The surface that this antibody Fv covers is a mixed one: a strand-rich face of the target where exposed nonpolar side chains lie among several arginines, bordered by a polar loop with a histidine and a run of serines. The target is UPF0235 protein VR73_04485 from Gammaproteobacteria, and the chain shown may be one domain of it. The structures and binding effects described here are computed estimates, not measurements, and would need experiments to confirm them.

Target sequence: MYRASDTQTVSFVATDRGNLLLHCHIQPKASRDAIVGIHDGRLKVQVASPPLDGKANEQLIRFLAKTLGVAKSRVTLVRGHSSRFKTLLIDGLDRLPDDFPCQP
Starting design, heavy chain (HC) and light chain (LC): VH: QVQLVQSGGGLVQPGGSLRVSCAASGFTFSDYFMDWVRQAPGKGFEWVGRSKSEANDYTTEYAASVRGRFTISRHTSEDLLYLELNTVKTEDTAVYFCARDRKLEDDDYVLAGPLDIWGQGTMVTVSS VL: DIQMTQSPSSVSASVGDRVIITCRASQGVFDLLAWYQQKPGRAPRLLIYDASNLQSGVPSRFSGRGSGTEFTLTINSLQPEDFATYYCQQDLRFPLTFGGGTKVEIK

Here is the predicted structure of the unmutated complex.
Amino acid sequence: MYRASDTQTVSFVATDRGNLLLHCHIQPKASRDAIVGIHDGRLKVQVASPPLDGKANEQLIRFLAKTLGVAKSRVTLVRGHSSRFKTLLIDGLDRLPDDFPCQP
Amino acid sequence: QVQLVQSGGGLVQPGGSLRVSCAASGFTFSDYFMDWVRQAPGKGFEWVGRSKSEANDYTTEYAASVRGRFTISRHTSEDLLYLELNTVKTEDTAVYFCARDRKLEDDDYVLAGPLDIWGQGTMVTVSS
Amino acid sequence: DIQMTQSPSSVSASVGDRVIITCRASQGVFDLLAWYQQKPGRAPRLLIYDASNLQSGVPSRFSGRGSGTEFTLTINSLQPEDFATYYCQQDLRFPLTFGGGTKVEIK
């Protein structure tokens, strides 16, 4: 059985020249927004809103910006606009905050 | 068979307008972002803009060089993507390609690359 | 906008040669880099995505590597059907931007 993703199993986060990518797995229809762990190399994020549309994406961006301590404008959805598998770019952040709920 | 078949194009005078169409088949059109990319004769590619998926209310984004002059839209029941070129300039002369962008509605963890399926291209010539 | 610079602009090569094409981004793009092949009068064909992932149906003689700002496309053992122009494209930020192309010509 071949994994479809990269065989690198280390981290849901990548950094590059002062920017950070988060690779997420979104659980919609949760009771609240929360980071709940790591699964298959992705940060598992619960979102309170119903599914996987533009408004849900805006809510996710707000939640992650707040959790990361950055302005919302520094968080961009790069991939997975209608998928549970999302990749977000955070501008000007070269590591996760020490108080981030999960660490790689 | 997944494919994009383009139509429209041709000769237009500066300041004029025309529409290029792109017919999708073999995949769920509403699930994908759809892009327009152009290639001036003998040159490389310039991204023109995109229409996001149904889940994103088909909102659009444009390159600065065409913003306010070009409009991307869909005829969703017919799986058609449109590019309307208005107030055209000679520098808009190019082959215009539609392309299927990222697979954004798939819960599988297999990612497809950007612009994985392209239409055959439609020549637009802006000349007096 | 992220500038994408390819080198060389052209290369003359023989069937069987190993060809290496370089792409440089003006700012880091992680591994979000694609490679396309275009033959005259044709639409481009996606070869490589995310720097190193081979698109389905693309021969294994094509490979990509790199991250950040420096990327390469390698064609191992050039075949007659590989004479074409190759383009890189960053997929991190809008507008999407392409390299200027590298033409691979028969020697």

Residues are numbered sequentially along each chain as shown. In the starting model, LC Phe30 in CDR-L1 lies on a nonpolar patch that includes target Leu20, Leu21 and Leu89. LC Asp50 and LC Asp91 form salt bridges with target Arg79, while HC Phe33 rests on target His81. Each mutant below is built from the best design so far and compared with it.

The first mutant carries one mutation, HC V110S, in the long CDR-H3 loop. Val110 has no steady contact with the target. The mutant comes out ahead in the prediction and becomes the best design so far. Ser110 has no steady contact in this model either, so the contacts do not explain the gain. Serine is smaller and more polar than valine, which may suit the loop better.

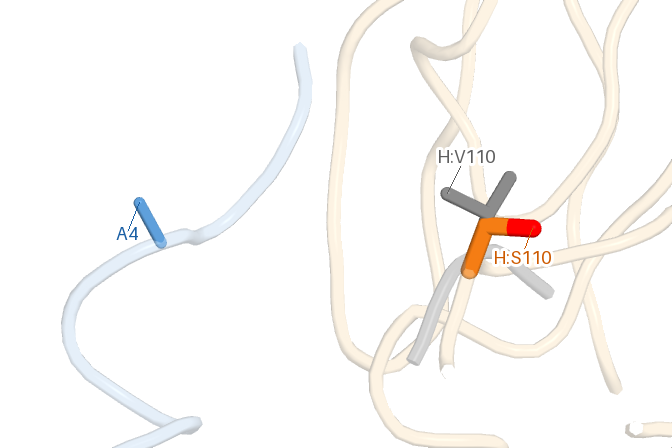
HC V110S, with the old side chain in gray, the new one in orange and target Ala4 in blue. The close-ups each come from a single predicted structure, whose polar contacts are dashed; the discussion ignores those that don't recur across predictions.

The next mutant pairs HC E105N in CDR-H3 with LC G28W in CDR-L1. Glu105 only grazes target Ser83, and Gly28 lies lightly against target Asp16 and Arg17. Predicted affinity is much lower, and the best design so far stands. The model cannot place this complex with confidence, so there are no new contacts to read. Tryptophan is far bulkier than glycine and may crowd this edge, though the pair does not separate the two effects.

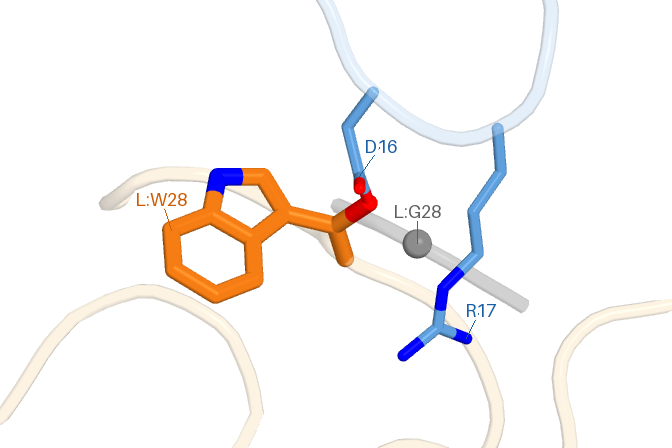
LC G28W beside target Asp16 and Arg17.

HC N56L, in CDR-H2, is tested alone. Asn56 hydrogen-bonds to target Ser82. The mutant scores level with the best design so far, which is kept. Leu56 gives up the hydrogen bond and instead rests against target Asp53 and His81. One plausible reading is that the new nonpolar contact roughly repays the lost polar one.

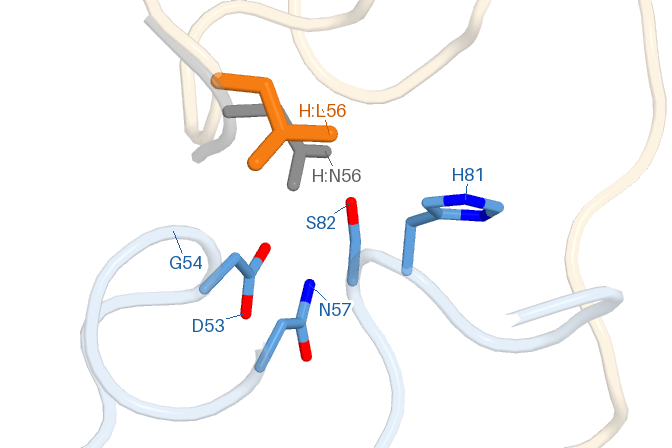
HC N56L near target Asp53, Gly54, Asn57, His81 and Ser82.

Now HC Y109E in CDR-H3 is joined by LC L32A in CDR-L1. Tyr109 lies against target Arg42 and Phe85, while Leu32 has light contact with target Leu21, Val78 and Arg79. The result is a large predicted loss, and the best design so far is unchanged. No reliable placement emerges for the mutant. Both mutations remove nonpolar surface, and glutamate also brings a charge towards Phe85, so a weaker fit is plausible; which mutation matters more is unknown.

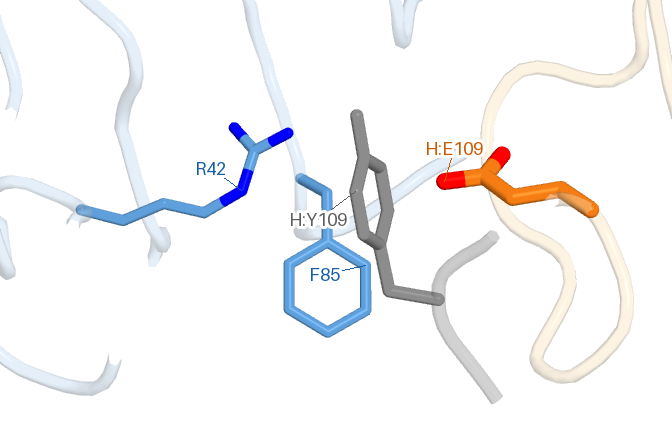
HC Y109E, laid onto the earlier design's pose, with target Arg42 and Phe85.

Four mutations come together next: HC N56L again, HC D101E in CDR-H3, and LC V29I and LC L32F in CDR-L1. Asn56 hydrogen-bonds to target Ser82, Asp101 has no steady contact, the backbone of Val29 hydrogen-bonds to target Asp16, and Leu32 grazes Leu21, Val78 and Arg79. The mutant is predicted to improve binding and becomes the best design so far. Phe32 now sits firmly against those same three target residues, and Leu56 against His81. Ile29 is only lightly in touch with Asp16, Glu101 still has no steady contact, and the backbone of HC Ala112 gains a hydrogen bond to Arg79. The larger aromatic ring at LC 32 probably helps, but the four mutations share the credit.

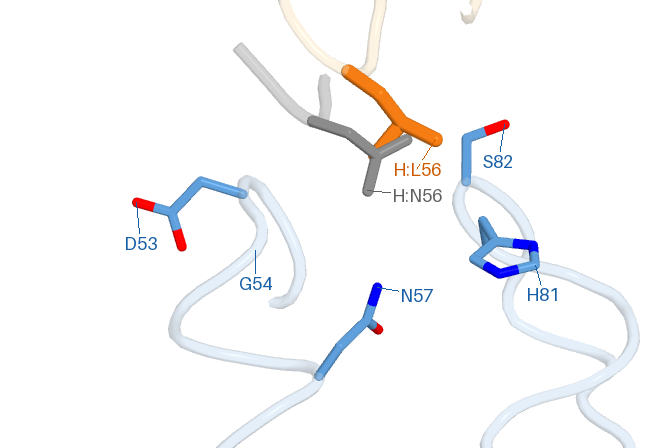
HC N56L near target Asp53, Gly54, Asn57, His81 and Ser82.

The following mutant combines HC D107S in CDR-H3 with LC L92D in CDR-L3. Asp107 is only loosely near target Phe85, whereas Leu92 lies squarely on target Leu89. The mutant scores far below the best design so far, which remains in place, and its pose is too uncertain to show new contacts. Setting a charged aspartate against a leucine is unfavorable in general, a likely part of the loss, although D107S could contribute too.

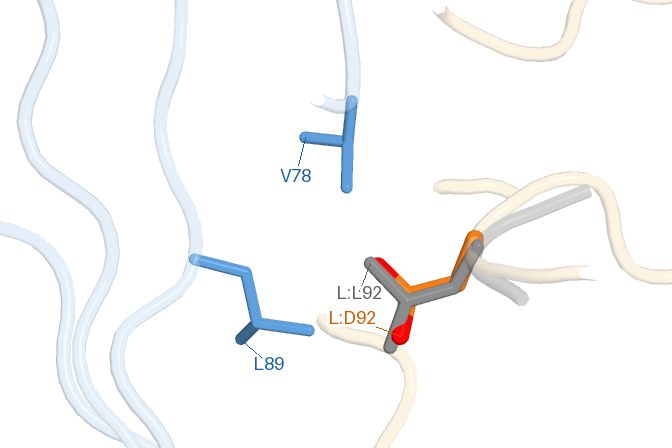
LC L92D, laid onto the earlier design's pose, with target Val78 and Leu89.

HC P114I, late in CDR-H3, is then paired with LC F94L in CDR-L3. Pro114 makes slight contact with target Arg79, and Phe94 has no steady contact. Together they give a predicted gain, and this mutant becomes the best design so far. Ile114 still only skims Arg79 and Leu94 still has no steady contact, but the rest of CDR-H3 changes its contacts. The backbone of HC Asp107 hydrogen-bonds to target Ser83, its side chain meets Phe85, and HC Tyr109 lies on Arg79, while the Ala112 backbone bond to Arg79 is lost. The benefit may therefore come indirectly, through the loop settling differently.

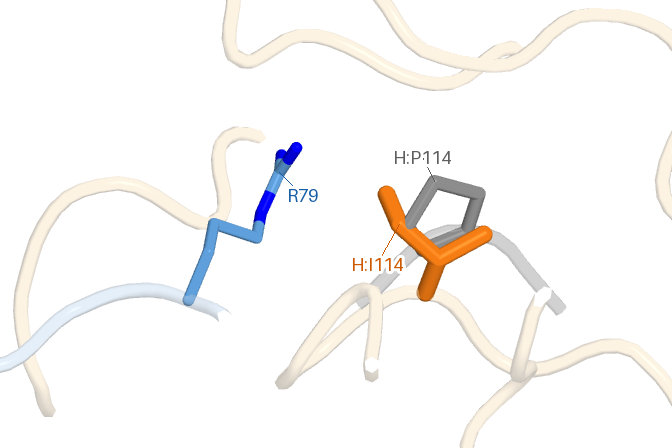
HC P114I beside target Arg79.

The next four mutations are HC S110W in CDR-H3, LC F30I in CDR-L1, and LC D91E and LC R93K in CDR-L3. Ser110 now hydrogen-bonds to the backbone of target Gly80 and His81. Phe30 covers the patch from Ala14 to Asp16, with Asn19, Leu20, Leu21 and Leu89. LC Asp91 forms a salt bridge with target Arg79, and LC Arg93 lies on Leu89 and pairs with target Asp91. The mutant is predicted to impair binding severely, so the best design so far is retained. Its pose is unreliable. Bulky Trp110 may not fit where a small serine does, and Ile30 offers less surface than phenylalanine, but the effects cannot be divided.

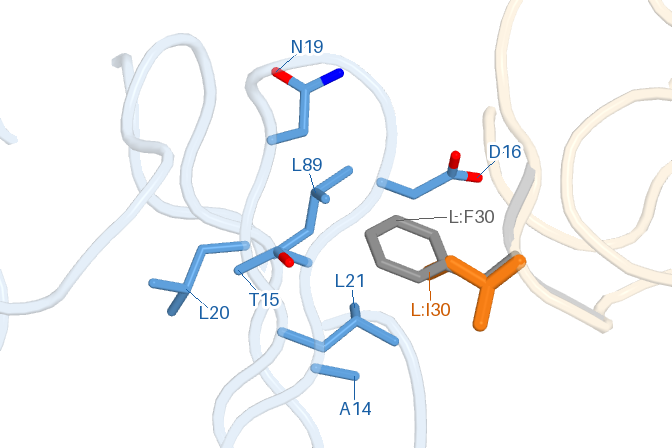
LC F30I, laid onto the earlier design's pose, with target Ala14, Thr15, Asp16, Asn19, Leu20, Leu21 and Leu89.

LC F30I returns alongside three CDR-H3 mutations, HC Y109N, HC S110T and HC A112S. Phe30 and Ser110 have the contacts just described. Tyr109 lies across target Arg79, Gly80, Ser83 and Phe85 and hydrogen-bonds to Thr87, while Ala112 skims Val78, Arg79 and His81. Again there is a large predicted loss, with no trustworthy pose, and the best design so far holds. Asparagine lacks tyrosine's aromatic ring and isoleucine lacks phenylalanine's, so lost aromatic surface is a reasonable suspect, though not an isolated one.

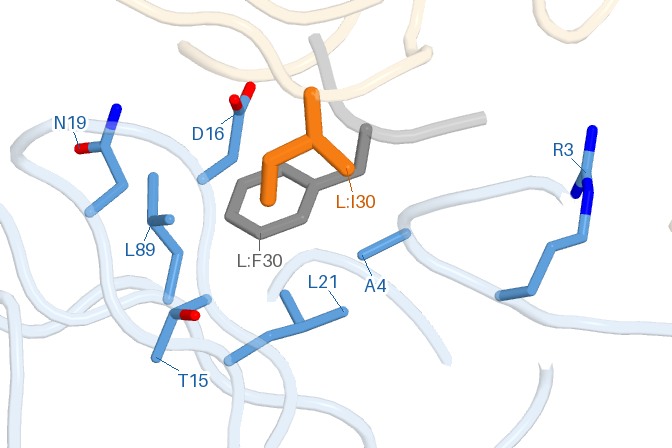
LC F30I near target Arg3, Ala4, Thr15, Asp16, Asn19, Leu21 and Leu89.

LC L92Y, in CDR-L3, is a single mutation. Leu92 rests on target Leu89. Predicted affinity is much lower, and the best design so far is kept. Because nothing else changes, the loss belongs to this substitution. The new pose is not dependable, but tyrosine is larger and more polar than leucine, and probably suits this nonpolar spot less well.

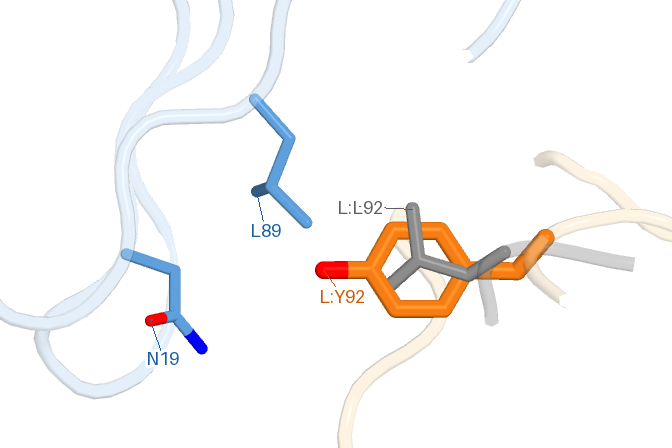
LC L92Y with target Asn19 and Leu89.

HC F33Q in CDR-H1 is combined with LC R93K in CDR-L3. Phe33 sits on target His81, and Arg93 touches Leu89 while pairing with target Asp91. The mutant comes out far behind in the prediction, and the best design so far is unchanged. Lys93 keeps both of Arg93's contacts and adds a hydrogen bond to target Asn19, and the backbone of LC Gly28 also bonds to Asn19. Gln33, however, only brushes His81, HC Asp107 loses Ser83 and Phe85, and HC Leu111 loses Arg79. The lost aromatic contact at HC 33 may therefore weigh more than the lysine, but that remains an inference.

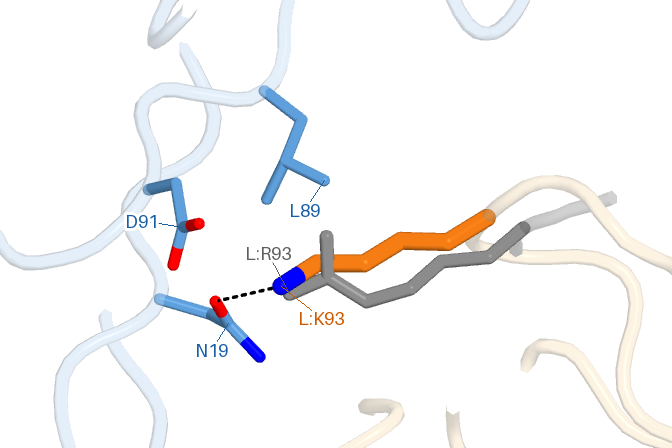
LC R93K with target Asn19, Leu89 and Asp91.

Another mutant changes HC A55L in CDR-H2 together with LC G28T, LC I29F and LC F30N in CDR-L1. Ala55 is lightly in contact with target Asp53, Gly54 and Ser82, and Gly28 with Asp16 and Arg17. The Ile29 backbone hydrogen-bonds to Asp16, and Phe30 covers its nonpolar patch. Binding is predicted to be much weaker, so the best design so far stays. No confident placement is available. Small, polar Asn30 is a poor chemical match for the leucines that Phe30 covers, which may explain part of the loss.

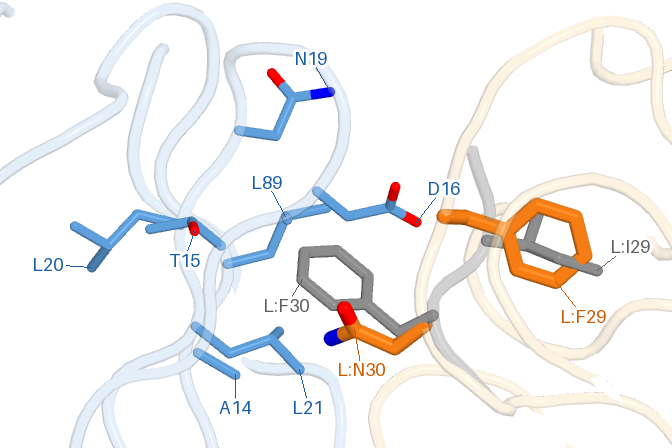
LC I29F and F30N, laid onto the earlier design's pose, with target Ala14, Thr15, Asp16, Asn19, Leu20, Leu21 and Leu89.

Next come HC S53D in CDR-H2, HC D108N in CDR-H3, and LC G28A and LC I29Y in CDR-L1. Ser53 touches target Ser82 lightly, as Asp108 does Ser83; Gly28 is slightly in contact with Asp16 and Arg17, and the Ile29 backbone bonds to Asp16. The mutant scores below the best design so far, a plain loss though not a drastic one, and is not adopted. Asp53 gains a hydrogen bond to Ser82, Asn108 grazes Ser82 and Ser83, and HC Asp106 and Asp107 find new polar contacts at Thr7 and Arg84. Against that, Ala28 has no steady contact, Tyr29 trades the Asp16 bond for contact with Asn19, and LC Thr69 and Arg93 lose their packing on Arg17 and Leu89. The new polar contacts apparently do not compensate for the disturbed light-chain side.

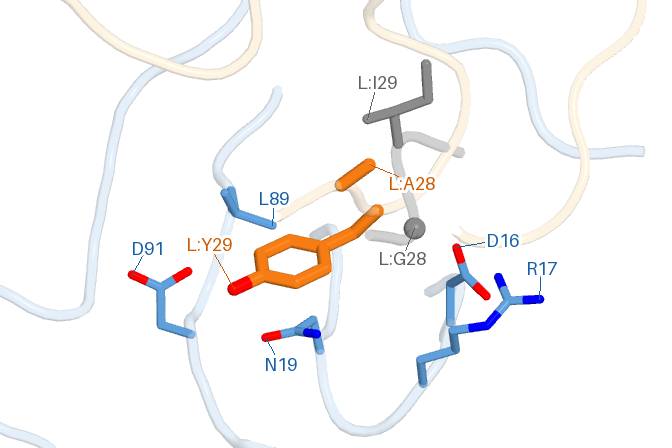
LC G28A and I29Y with target Asp16, Arg17, Asn19, Leu89 and Asp91.

HC L104H in CDR-H3 is paired with LC L92F in CDR-L3. Leu104 has no steady contact, and Leu92 lies on target Leu89. A large predicted loss follows, leaving the best design so far in place. Phe92 still meets Leu89 and His104 reaches Arg79, but the whole pose shifts. HC Phe33 leaves His81 and HC Asp107 leaves Ser83 and Phe85, while HC Asp106 takes up Phe85 and HC Leu111 moves onto Val78. Phenylalanine's extra bulk may help cause the shift, but the histidine could also be responsible.

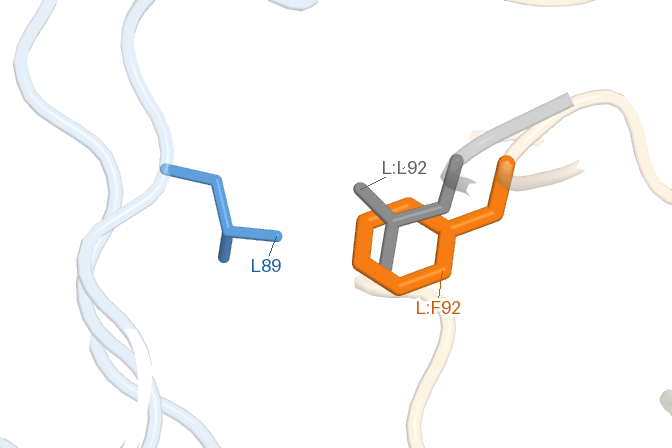
LC L92F beside target Leu89.

Four more mutations are HC F33S in CDR-H1, HC Y109G and HC L111D in CDR-H3, and LC F32D in CDR-L1. Phe33 rests on target His81, Tyr109 spans Arg79 to Phe85 and bonds to Thr87, Leu111 touches Arg79, and Phe32 covers Leu21, Val78 and Arg79. The mutant is predicted to impair binding greatly, and the best design so far remains. Its pose is unresolved. All four mutations strip away nonpolar surface, a likely cause taken together, with no way to rank them.

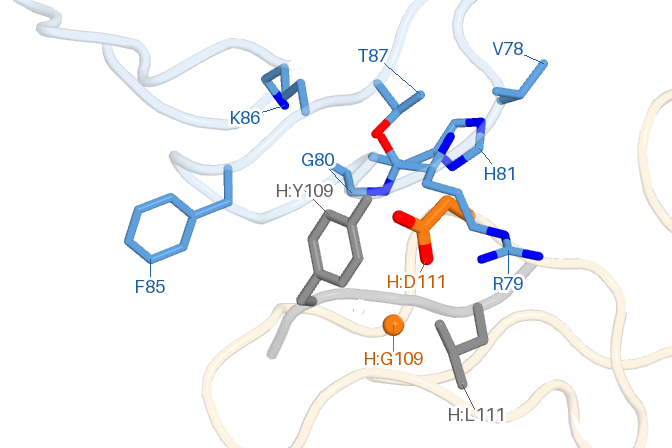
HC Y109G and L111D, laid onto the earlier design's pose, with target Val78, Arg79, Gly80, His81, Phe85, Lys86 and Thr87.

HC D106N in CDR-H3 accompanies LC R93N in CDR-L3. Asp106 has no steady contact, whereas Arg93 touches Leu89 and forms a salt bridge with target Asp91. Predicted affinity drops sharply, and the best design so far is kept. The pose cannot be trusted, but neutral asparagine cannot form Arg93's salt bridge, which is a plausible reason.

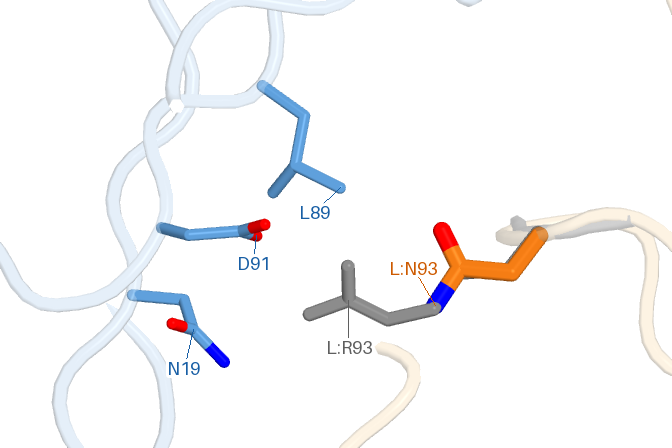
LC R93N, laid onto the earlier design's pose, with target Asn19, Leu89 and Asp91.

LC D91N, in CDR-L3, is made alone. LC Asp91 forms a salt bridge with target Arg79. Here the prediction shows essentially no change, and the best design so far stays. Asn91 only grazes Arg79. The charge seems dispensable here, perhaps because LC Asp50 can also pair with that arginine.

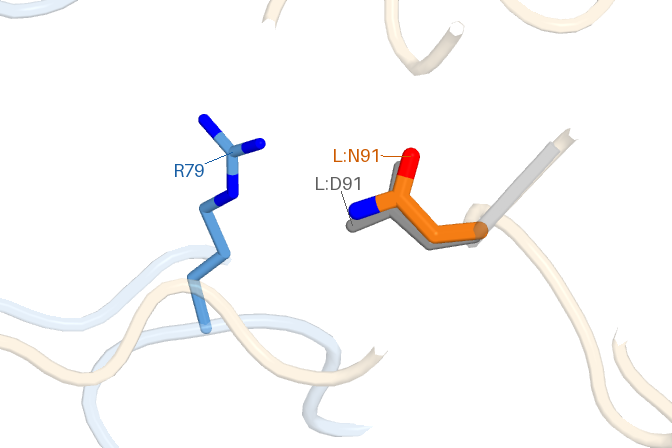
LC D91N beside target Arg79.

HC L111N in CDR-H3 is joined by LC D31N in CDR-L1. Leu111 lies on target Arg79, and Asp31 forms a salt bridge with target Arg3. The mutant is predicted to bind about as well as the best design so far, which is retained. Asn111 hydrogen-bonds to Ser82 and Asn31 rests on Tyr2. HC Leu104 and Ala112 move onto Arg79, while HC Tyr109 leaves Arg79 and Gly80 and the Asp107 backbone loses Ser83. The gains and losses appear to balance.

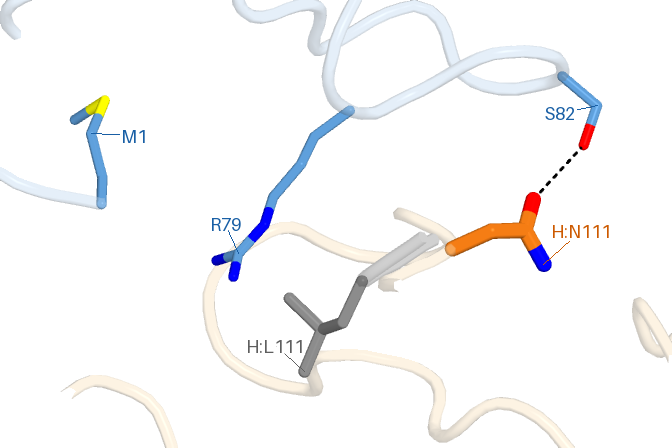
HC L111N with target Met1, Arg79 and Ser82.

The overall best is therefore the mutant that added HC P114I and LC F94L to the earlier gains. It carries HC N56L, D101E, V110S and P114I with LC V29I, L32F and F94L, and is predicted to bind far better than the starting design.

Final design, HC and LC: VH: QVQLVQSGGGLVQPGGSLRVSCAASGFTFSDYFMDWVRQAPGKGFEWVGRSKSEALDYTTEYAASVRGRFTISRHTSEDLLYLELNTVKTEDTAVYFCARERKLEDDDYSLAGILDIWGQGTMVTVSS VL: DIQMTQSPSSVSASVGDRVIITCRASQGIFDFLAWYQQKPGRAPRLLIYDASNLQSGVPSRFSGRGSGTEFTLTINSLQPEDFATYYCQQDLRLPLTFGGGTKVEIK

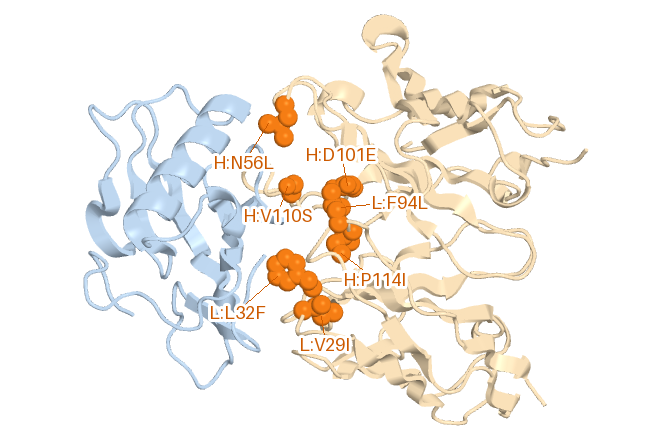
The whole final complex, with the target in pale blue, the binder in pale orange and the side chains that differ from the start as orange spheres.

For this target, the predictions favor a nonpolar light-chain core. LC 92 wants leucine against target Leu89: tyrosine alone is costly, and aspartate and phenylalanine appear only in losing combinations. LC 30 seems to want phenylalanine over the leucine patch, and LC 32 a phenylalanine on Leu21, Val78 and Arg79, though neither is isolated. On the heavy chain, an aromatic residue at 33 for His81 and tyrosine at 109 for the strip from Arg79 to Phe85 look valuable, with the same caution. HC 110 favors a small serine over valine; threonine and tryptophan occur only in losing groups.

Charge matters unevenly. Arginine at LC 93 can pair with target Asp91, and its replacements all appear in losing company, yet LC Asp91 can become asparagine at no predicted cost. HC 56 accepts asparagine or leucine. What the predictions advise against is putting charged or small polar groups on the nonpolar patch, adding bulk at LC 92, and judging a mutation by its new contacts alone, since several mutants gain contacts and still lose predicted affinity.